How does a small helical protein hold on to a surface that is partly greasy and partly charged? The target, a SLAP domain-containing protein from Heyndrickxia, offers a helical stretch rich in polar side chains beside strands bearing tryptophan, leucine and alanine. A binder must cover nonpolar surface without stranding polar groups that would otherwise bond to water.

The target sequence: MQNLQFERAWDKTISEKDRERINNVFLKTNSSTNRGIQFTPLWQAVNHKSELLVTTLIQNFSEQTLIFNNRKLLYFKNNKLIAEHIFSIPNLLVERNTSIPWTFIFPVNSVLQQADLLNGYIEMDEKNN

The starting design, a 63-residue minibinder: MLSKKVKKKIRKAGEKDPEALSFWAIVQEILKEEYEPEEAQKIFDKIRKNYSSEELLEELAKD

Here is the predicted structure of the unmutated complex.
Amino acid sequence: MQNLQFERAWDKTISEKDRERINNVFLKTNSSTNRGIQFTPLWQAVNHKSELLVTTLIQNFSEQTLIFNNRKLLYFKNNKLIAEHIFSIPNLLVERNTSIPWTFIFPVNSVLQQADLLNGYIEMDEKNN
Amino acid sequence: MLSKKVKKKIRKAGEKDPEALSFWAIVQEILKEEYEPEEAQKIFDKIRKNYSSEELLEELAKD
Repeated sequence: MQNLQFERAWDKTISEKDRERINNVFLKTNSSTNRGIQFTPLWQAVNHKSELLVTTLIQNFSEQTLIFNNRKLLYFKNNKLIAEHIFSIPNLLVERNTSIPWTFIFPVNSVLQQADLLNGYIEMDEKNN
Repeated sequence: MLSKKVKKKIRKAGEKDPEALSFWAIVQEILKEEYEPEEAQKIFDKIRKNYSSEELLEELAKD
């Protein structure tokens, strides 16, 4: 059984619309047949600095805690690599059987094309899962 | 509807590198920097009641 958790600042500040969308995605994807680490898409945006903001539900279906210490994440659209970046997020621990939303910011210099950036998905570049 | 003044101030949310903070936490912190505490909270609550983060980012991208 999966737990949906919100990091403290998310939980205190998140809009009602975002919370509802995250909860609905969690309920639709909380399946006993899922395995490993999944990054289930929520929404994406591009900010004023042309950075790609990828908000995803991190779902840990494994028995091991997931940490982000020099962890490379890849952002794909239609099987095409759009961005990649190495993330170190010491405050983000995803315990076994836990889903948590997070926004990954891909700097402009990590983004490989100028247009058509939305509606993609994250994969962990791995080596480890 | 967001005023042009408020939109200009919260555009900075997309410029910050959120360590342990969500997008919404960053928006709240920016408003606290620019407005008196009670007014900042009132603006923040109105925005988050009416917008998803996706909708807010789209609105901020408009001229």

Every structure and every effect on binding here is computed from a model of the interface, not measured. Each trial alters the incumbent, the best binder found up to that point, and is compared with it.

Q: Give a verdict on Arg11→Lys, in the binder's first helix: is predicted binding tighter, looser or the same?

A: Looser. Arg11 lies against the target's His48 and makes a backbone hydrogen bond to it. With lysine, the model finds no placement of the binder that it trusts. Both residues are positive, so arginine's longer reach or flat guanidinium group may be what matters. The starting design stays.

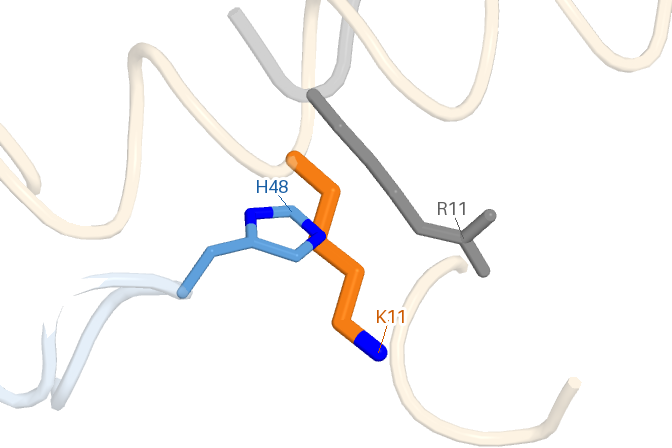
Arg11→Lys beside target His48, with the variant laid onto the earlier pose, the old side chain gray, the new one orange and the target blue. Each close-up shows one of several predicted models, with close polar atoms joined by dashes; the text goes by what most predictions agree on, which may be fewer bonds.

Q: Is the Phe44→Tyr variant, altered in the third helix, predicted to bind less well than the incumbent?

A: Yes, weaker binding is predicted. Phe44 rests against the target's Thr13, whereas the tyrosine variant cannot be docked reliably. The added hydroxyl needs room and a hydrogen-bond partner, and perhaps finds neither. Phenylalanine is kept.

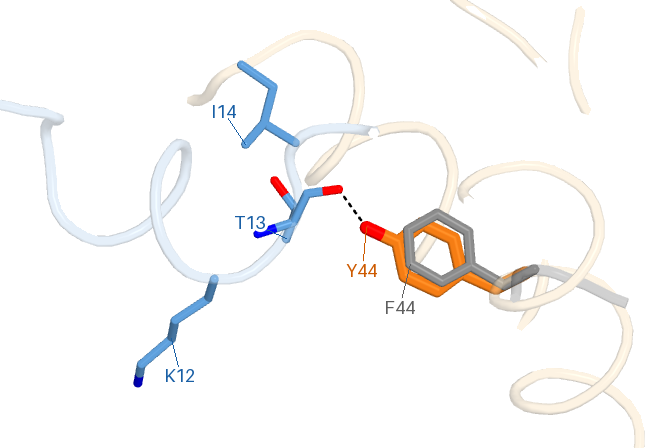
Phe44→Tyr near target Lys12, Thr13 and Ile14.

Q: What verdict would you give Tyr51→Phe, in the loop after the third helix, for predicted binding?

A: Unfavourable; predicted binding goes down. Tyr51 hydrogen-bonds through its backbone to the target's Ser15. Phenylalanine has the same backbone, yet the modelled complex becomes uncertain, so that contact does not explain the loss. Tyrosine stays.

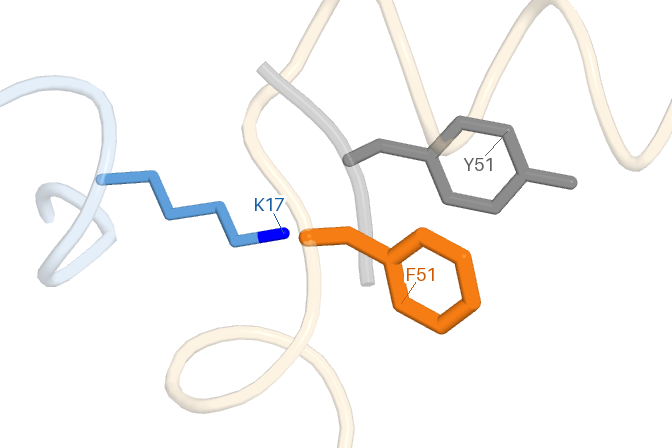
Tyr51→Phe near target Lys17.

Q: Is Gln28→Leu, in the second helix, predicted to make binding tighter, looser or no different?

A: Much looser, and the swap is dropped. Gln28 only grazes the target's Thr13, but leucine leaves the binder without a dependable position. So slight a contact hardly accounts for this, though the polar amide may have a role that a branched hydrocarbon cannot fill.

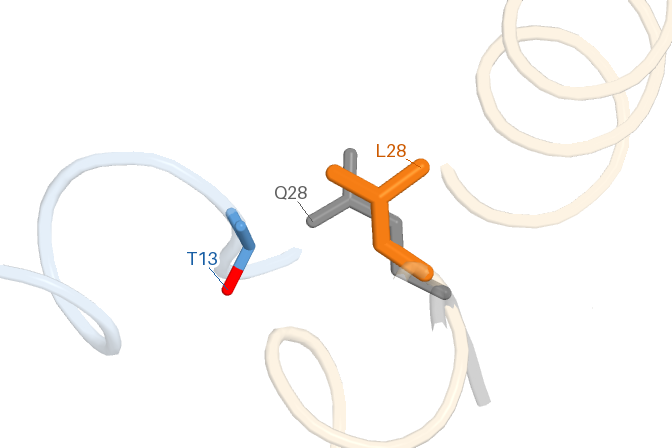
Gln28→Leu beside target Thr13.

Q: Should Ser53→Met together with Glu54→Gln, both in the fourth helix, be expected to weaken binding?

A: No; better binding is expected. Met53 gives up serine's side-chain hydrogen bonds to the target's Asp18 and Trp43, but keeps the backbone bond to Asp18 and the contact with Trp43. Gln54 touches Trp43 as glutamate did, and adds hydrogen bonds to target Arg21 and the backbone of target Gln44.

Elsewhere, binder Arg48 trades a bond to the target's Thr13 backbone for a main-chain bond with Glu16, and binder Leu57 meets target Asn47. This trial alone cannot divide the credit between the swaps. The pair becomes the incumbent.

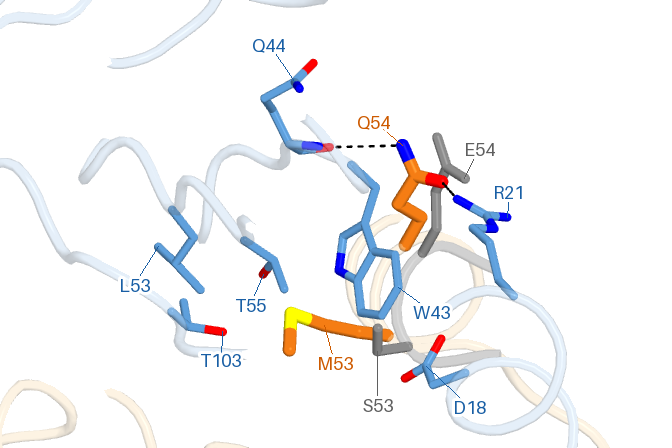
Ser53→Met and Glu54→Gln among target residues including Asp18, Arg21, Trp43 and Gln44.

Q: How would you rate Gln54→Glu, which restores the original residue, for predicted binding?

A: Favourable; predicted binding goes up. Glu54 loses glutamine's bonds and has no lasting hold on the target, but the binder resettles. Its Lys16 now meets target His48, and its Pro18 lies against target Ala45 and Asn47, while its Arg11 leaves His48 and its Ala25 loses a backbone bond to target Thr13.

The gain plausibly comes from this new seating. The new incumbent differs from the start only by Met53, so that swap is beneficial on its own, perhaps because a flexible, nonpolar side chain suits the neighbourhood of target Trp43.

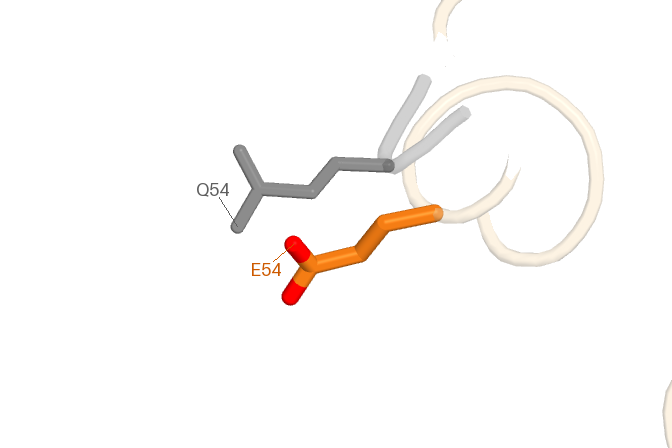
Gln54→Glu, with the old binder laid onto the new pose and no target residue close enough to draw.

Q: Give a verdict on Ala20→Gly, in the loop after the first helix: tighter, looser or the same in the prediction?

A: Far looser. Ala20 nestles against the target's Asp18 and Trp43, while glycine merely brushes Trp10 and Trp102. The binder moves, making new contacts with target His48 and Thr13 but losing the ones just gained by its Lys16 and Pro18. Removing the methyl group probably costs both packing and loop stiffness. Alanine stays.

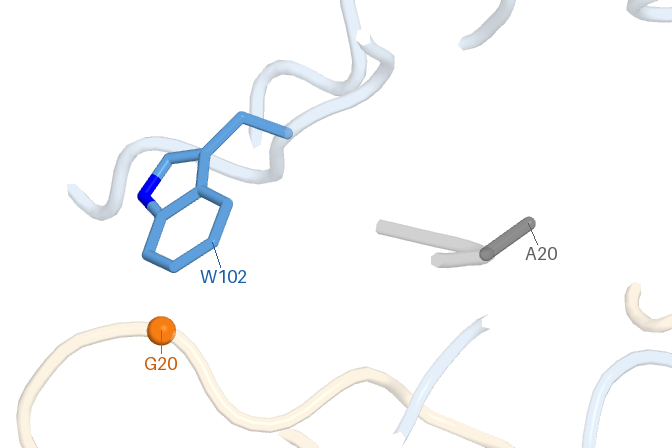
Ala20→Gly near target Trp102, with the old binder laid onto the new pose.

Q: Is the Leu21→Phe variant, altered in the same loop, expected to bind less well than the incumbent?

A: Yes, much weaker binding is predicted. Leu21 sits among the target's Trp10, Thr55, Pro101 and Trp102, with a backbone hydrogen bond to Trp10. Phenylalanine loses that bond and lies against Ala9, Trp10 and Thr13 instead, and binder Pro18 parts from target Leu53. The rigid ring seems to fit this nonpolar recess poorly, and leucine is retained.

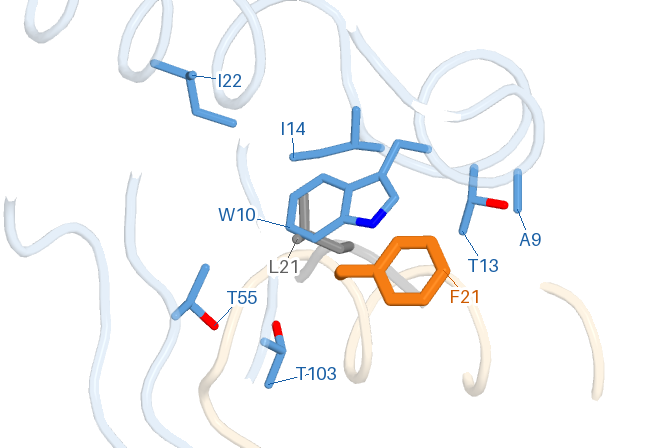
Leu21→Phe among target residues including Ala9, Trp10, Thr13 and Thr55.

Q: What verdict would you give the third-helix swap Lys49→Phe for predicted binding?

A: Strongly unfavourable; predicted binding falls steeply. The binder's Lys49 leans on the target's Glu16, where a positive side chain is a natural neighbour. Phenylalanine finds no persistent partner, and binder Arg48 loses its bond to the backbone of target Lys12. A greasy ring apparently has little to offer this acidic spot. Lysine remains.

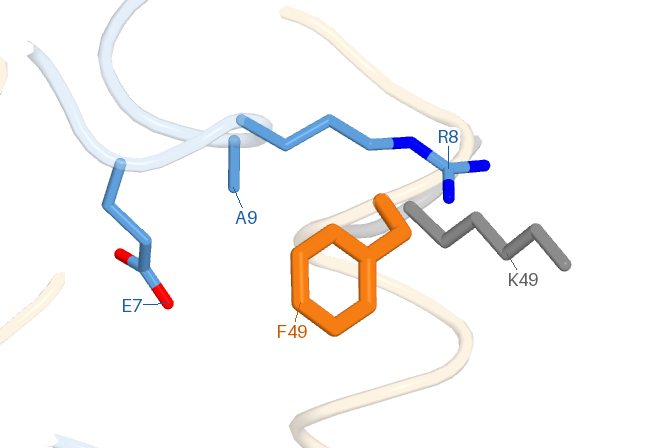
Lys49→Phe with target Glu7, Arg8 and Ala9, the old binder laid onto the new pose.

Q: Does Trp24→Arg, in the second helix, give tighter, looser or unchanged predicted binding?

A: Much looser. Trp24 covers the target's Thr13, Ile14 and Ser15 and hydrogen-bonds to Asp18. Arginine could in principle pair with that aspartate, but no credible complex emerges. A flexible, charged chain is probably a poor substitute for a broad ring. The swap is discarded.

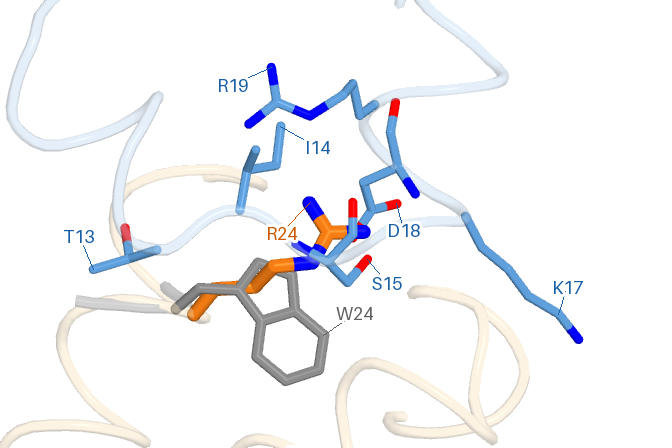
Trp24→Arg near target Thr13, Ile14, Ser15 and Asp18, with the variant laid onto the earlier pose.

Q: Would the Trp24→Thr variant be predicted to bind less well than the incumbent?

A: Yes, far weaker binding is expected, and the binder's placement is again uncertain. Threonine can hydrogen-bond, but is probably too short to cover the target from Thr13 to Ser15 as tryptophan does. Its branching near the backbone also suits helices poorly. The incumbent stands.

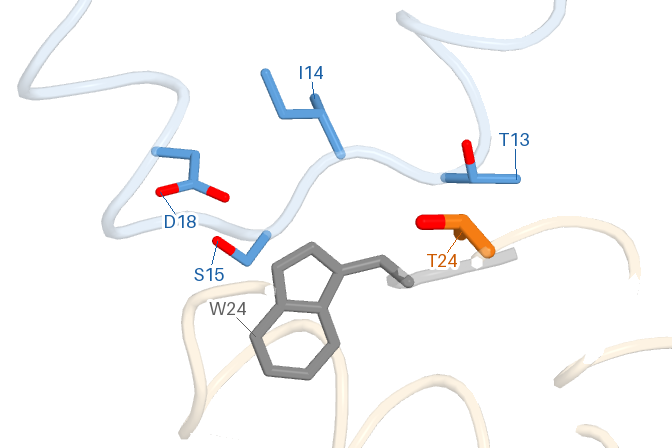
Trp24→Thr beside target Thr13, Ile14, Ser15 and Asp18.

Q: How would you judge Pro18→Lys, in the loop after the first helix, for predicted binding?

A: Very unfavourable; predicted binding drops sharply. Pro18 presses against the target's Ala45, Asn47 and Leu53, whereas the lysine variant has no well-defined docking. The swap frees a constrained backbone and brings charge to a largely nonpolar patch, and either could be responsible. Proline is kept.

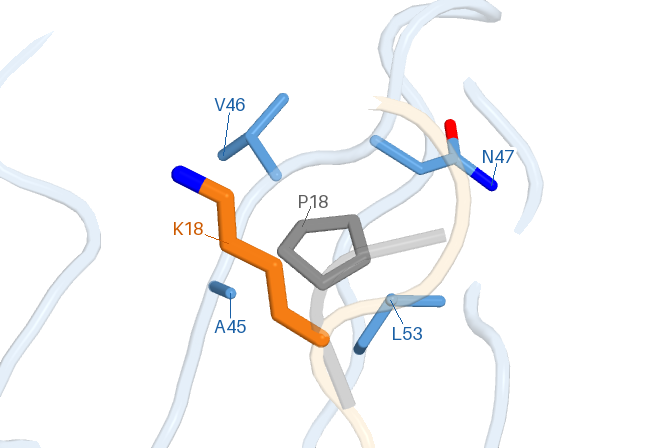
Pro18→Lys near target Ala45, Val46, Asn47 and Leu53, with the variant laid onto the earlier pose.

Q: Give a verdict on Glu15→Gln, in the first helix, combined with Leu21→Ala: is predicted binding tighter, looser or the same?

A: Far looser, with no trustworthy model of the complex. Glu15 only skims the target's His48, while Leu21 fills the recess by target Trp10 and Trp102. Leaving that space partly empty is a plausible cause, but the lost charge at position 15 may also count. Neither swap is kept.

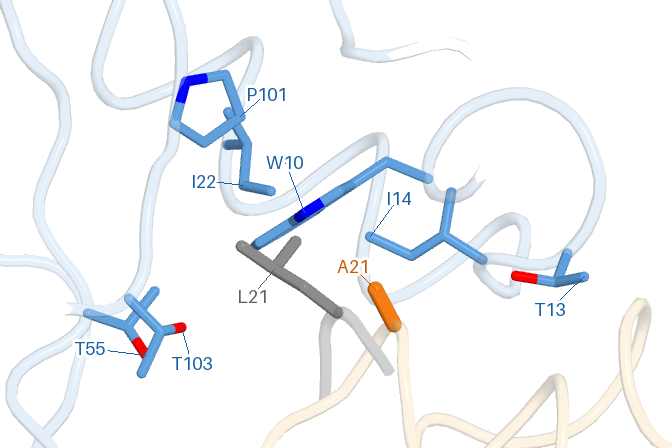
Leu21→Ala among target residues including Trp10, Thr55 and Pro101.

Q: Is the Trp24→Phe variant expected to bind less well than the incumbent?

A: No; better binding is predicted. Phenylalanine still covers the target's Thr13 and Ser15, although the Ile14 contact and the hydrogen bond to Asp18 disappear. Binder Arg48 now settles against target Thr13 and Ile14, releasing the backbone of target Lys12.

Taken with arginine and threonine, this suggests that position 24 needs an aromatic ring more than a hydrogen bond, and that a smaller ring may leave Arg48 room. Phe24 joins the incumbent.

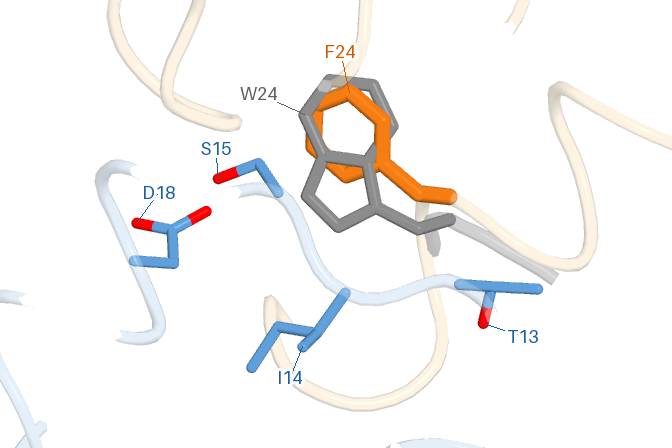
Trp24→Phe beside target Thr13, Ile14, Ser15 and Asp18.

Q: What verdict would you give Ser22→Pro, early in the second helix, for predicted binding?

A: Strongly unfavourable; predicted binding goes far down. Ser22 has only a glancing contact with the target's Trp10, yet with proline the model cannot place the binder with any assurance. Proline lacks an amide hydrogen and restricts the backbone, so it may disturb neighbouring Leu21. Serine stays.

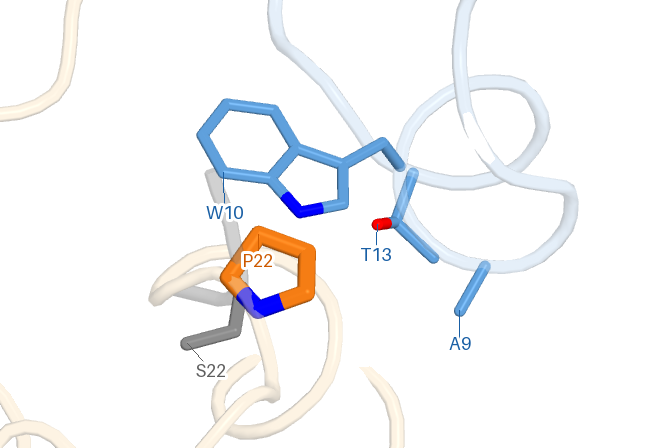
Ser22→Pro near target Ala9, Trp10 and Thr13.

Q: Are Glu15→Asp and Glu54→Gln together predicted to bind more tightly, more loosely or the same?

A: More loosely. Where Glu15 hardly reached the target's His48, Asp15 hydrogen-bonds to it and forms a salt bridge with target Lys49. Gln54 regains its contacts with target Arg21, Trp43 and Gln44. However, the binder shifts, and its Pro18 leaves target Ala45, Asn47 and Leu53. The new polar bonds seem not to repay that lost packing, and the pair is set aside.

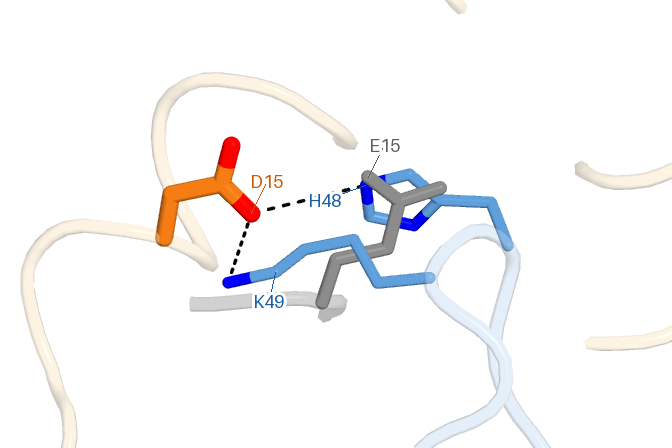
Glu15→Asp beside target His48 and Lys49, with the old binder laid onto the new pose.

Q: Is weaker binding predicted for Lys16→His, in the first helix, with Ser52→Asn, in the loop before the fourth?

A: Yes, much weaker binding is predicted. His16 keeps lysine's contacts with the target's His48 and adds a hydrogen bond, while Asn52, like serine, stays peripheral near target Ser15 and Lys17. But binder Ala20 loses target Trp43, and binder Leu21 loses target Thr55 and Pro101. Binder Arg48 gains a salt bridge to target Glu16 while nearing the like-charged Arg19.

Lost packing and repulsion may explain the result, though neither swap can be singled out. Both are dropped.

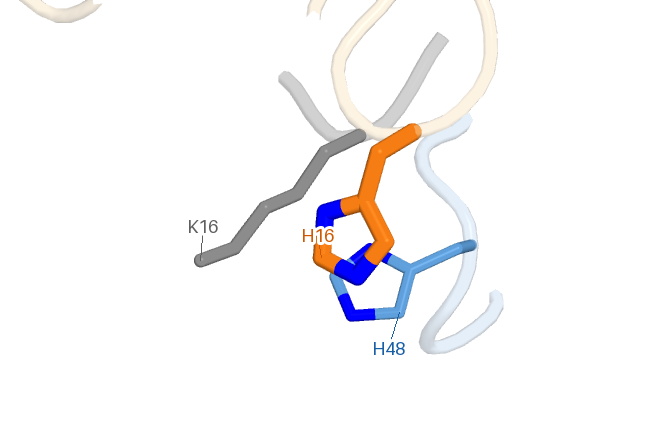
Lys16→His beside target His48.

Q: What verdict would you give Glu15→Asp alone for predicted binding?

A: Very unfavourable; predicted binding falls a long way, and glutamate stays. Instead of skimming the target's His48, the shorter acid just brushes target Lys49. The binder slides, gaining contacts with target Lys49 and Trp10 but again pulling its Pro18 off target Ala45, Asn47 and Leu53, the likely cost. The loss was milder with Gln54 present, so the value of position 54 appears to depend on its context.

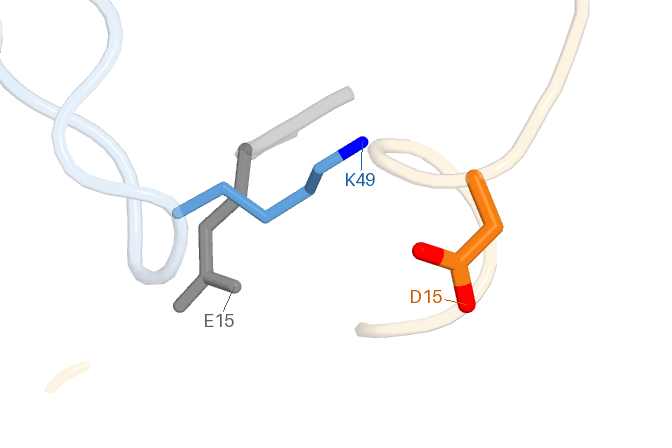
Glu15→Asp near target Lys49, with the old binder laid onto the new pose.

The best design overall carries Ser53→Met and Trp24→Phe. It is predicted to bind far better than the start, and its interface is modelled with confidence.

The final sequence: MLSKKVKKKIRKAGEKDPEALSFFAIVQEILKEEYEPEEAQKIFDKIRKNYSMEELLEELAKD

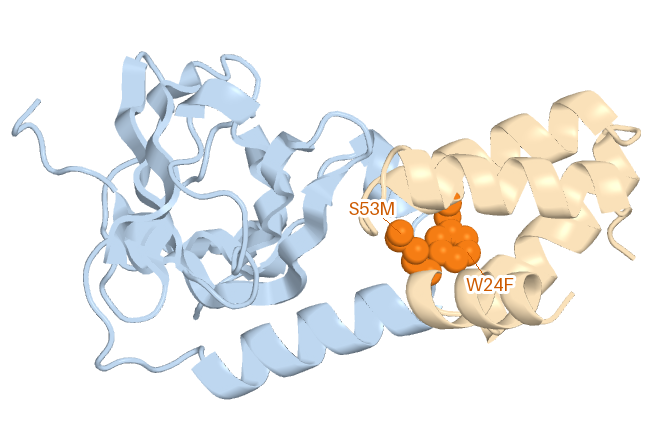
The final complex, with the target pale blue, the binder pale orange and the side chains that differ from the start as orange spheres.

What, then, does this target want? The predictions favor a compact, mostly nonpolar binder loop: Pro18 against target Ala45, Asn47 and Leu53, Ala20 against target Trp43, and Leu21 among target Trp10, Thr55, Pro101 and Trp102. Over the target's Thr13 they favor phenylalanine at binder positions 24 and 44, and at position 53, methionine over serine.

Polar contacts surround this core. Binder Lys16 holds target His48, and binder Glu19 bonds to target Thr103. The binder's Arg48 and Lys49 line the target from Thr13 to Glu16, while its Tyr51 and Met53 make backbone bonds to target Ser15 and Asp18, and its Glu55 pairs with target Lys17.

The predictions disfavor resizing Ala20 or Leu21, removing the aromatic ring at 24, putting a ring at 49 or proline at 22, and assuming that lightly engaged residues such as Glu15 and Gln28 are free to change. Above all, they disfavor gaining hydrogen bonds or salt bridges at the price of the loop's packing.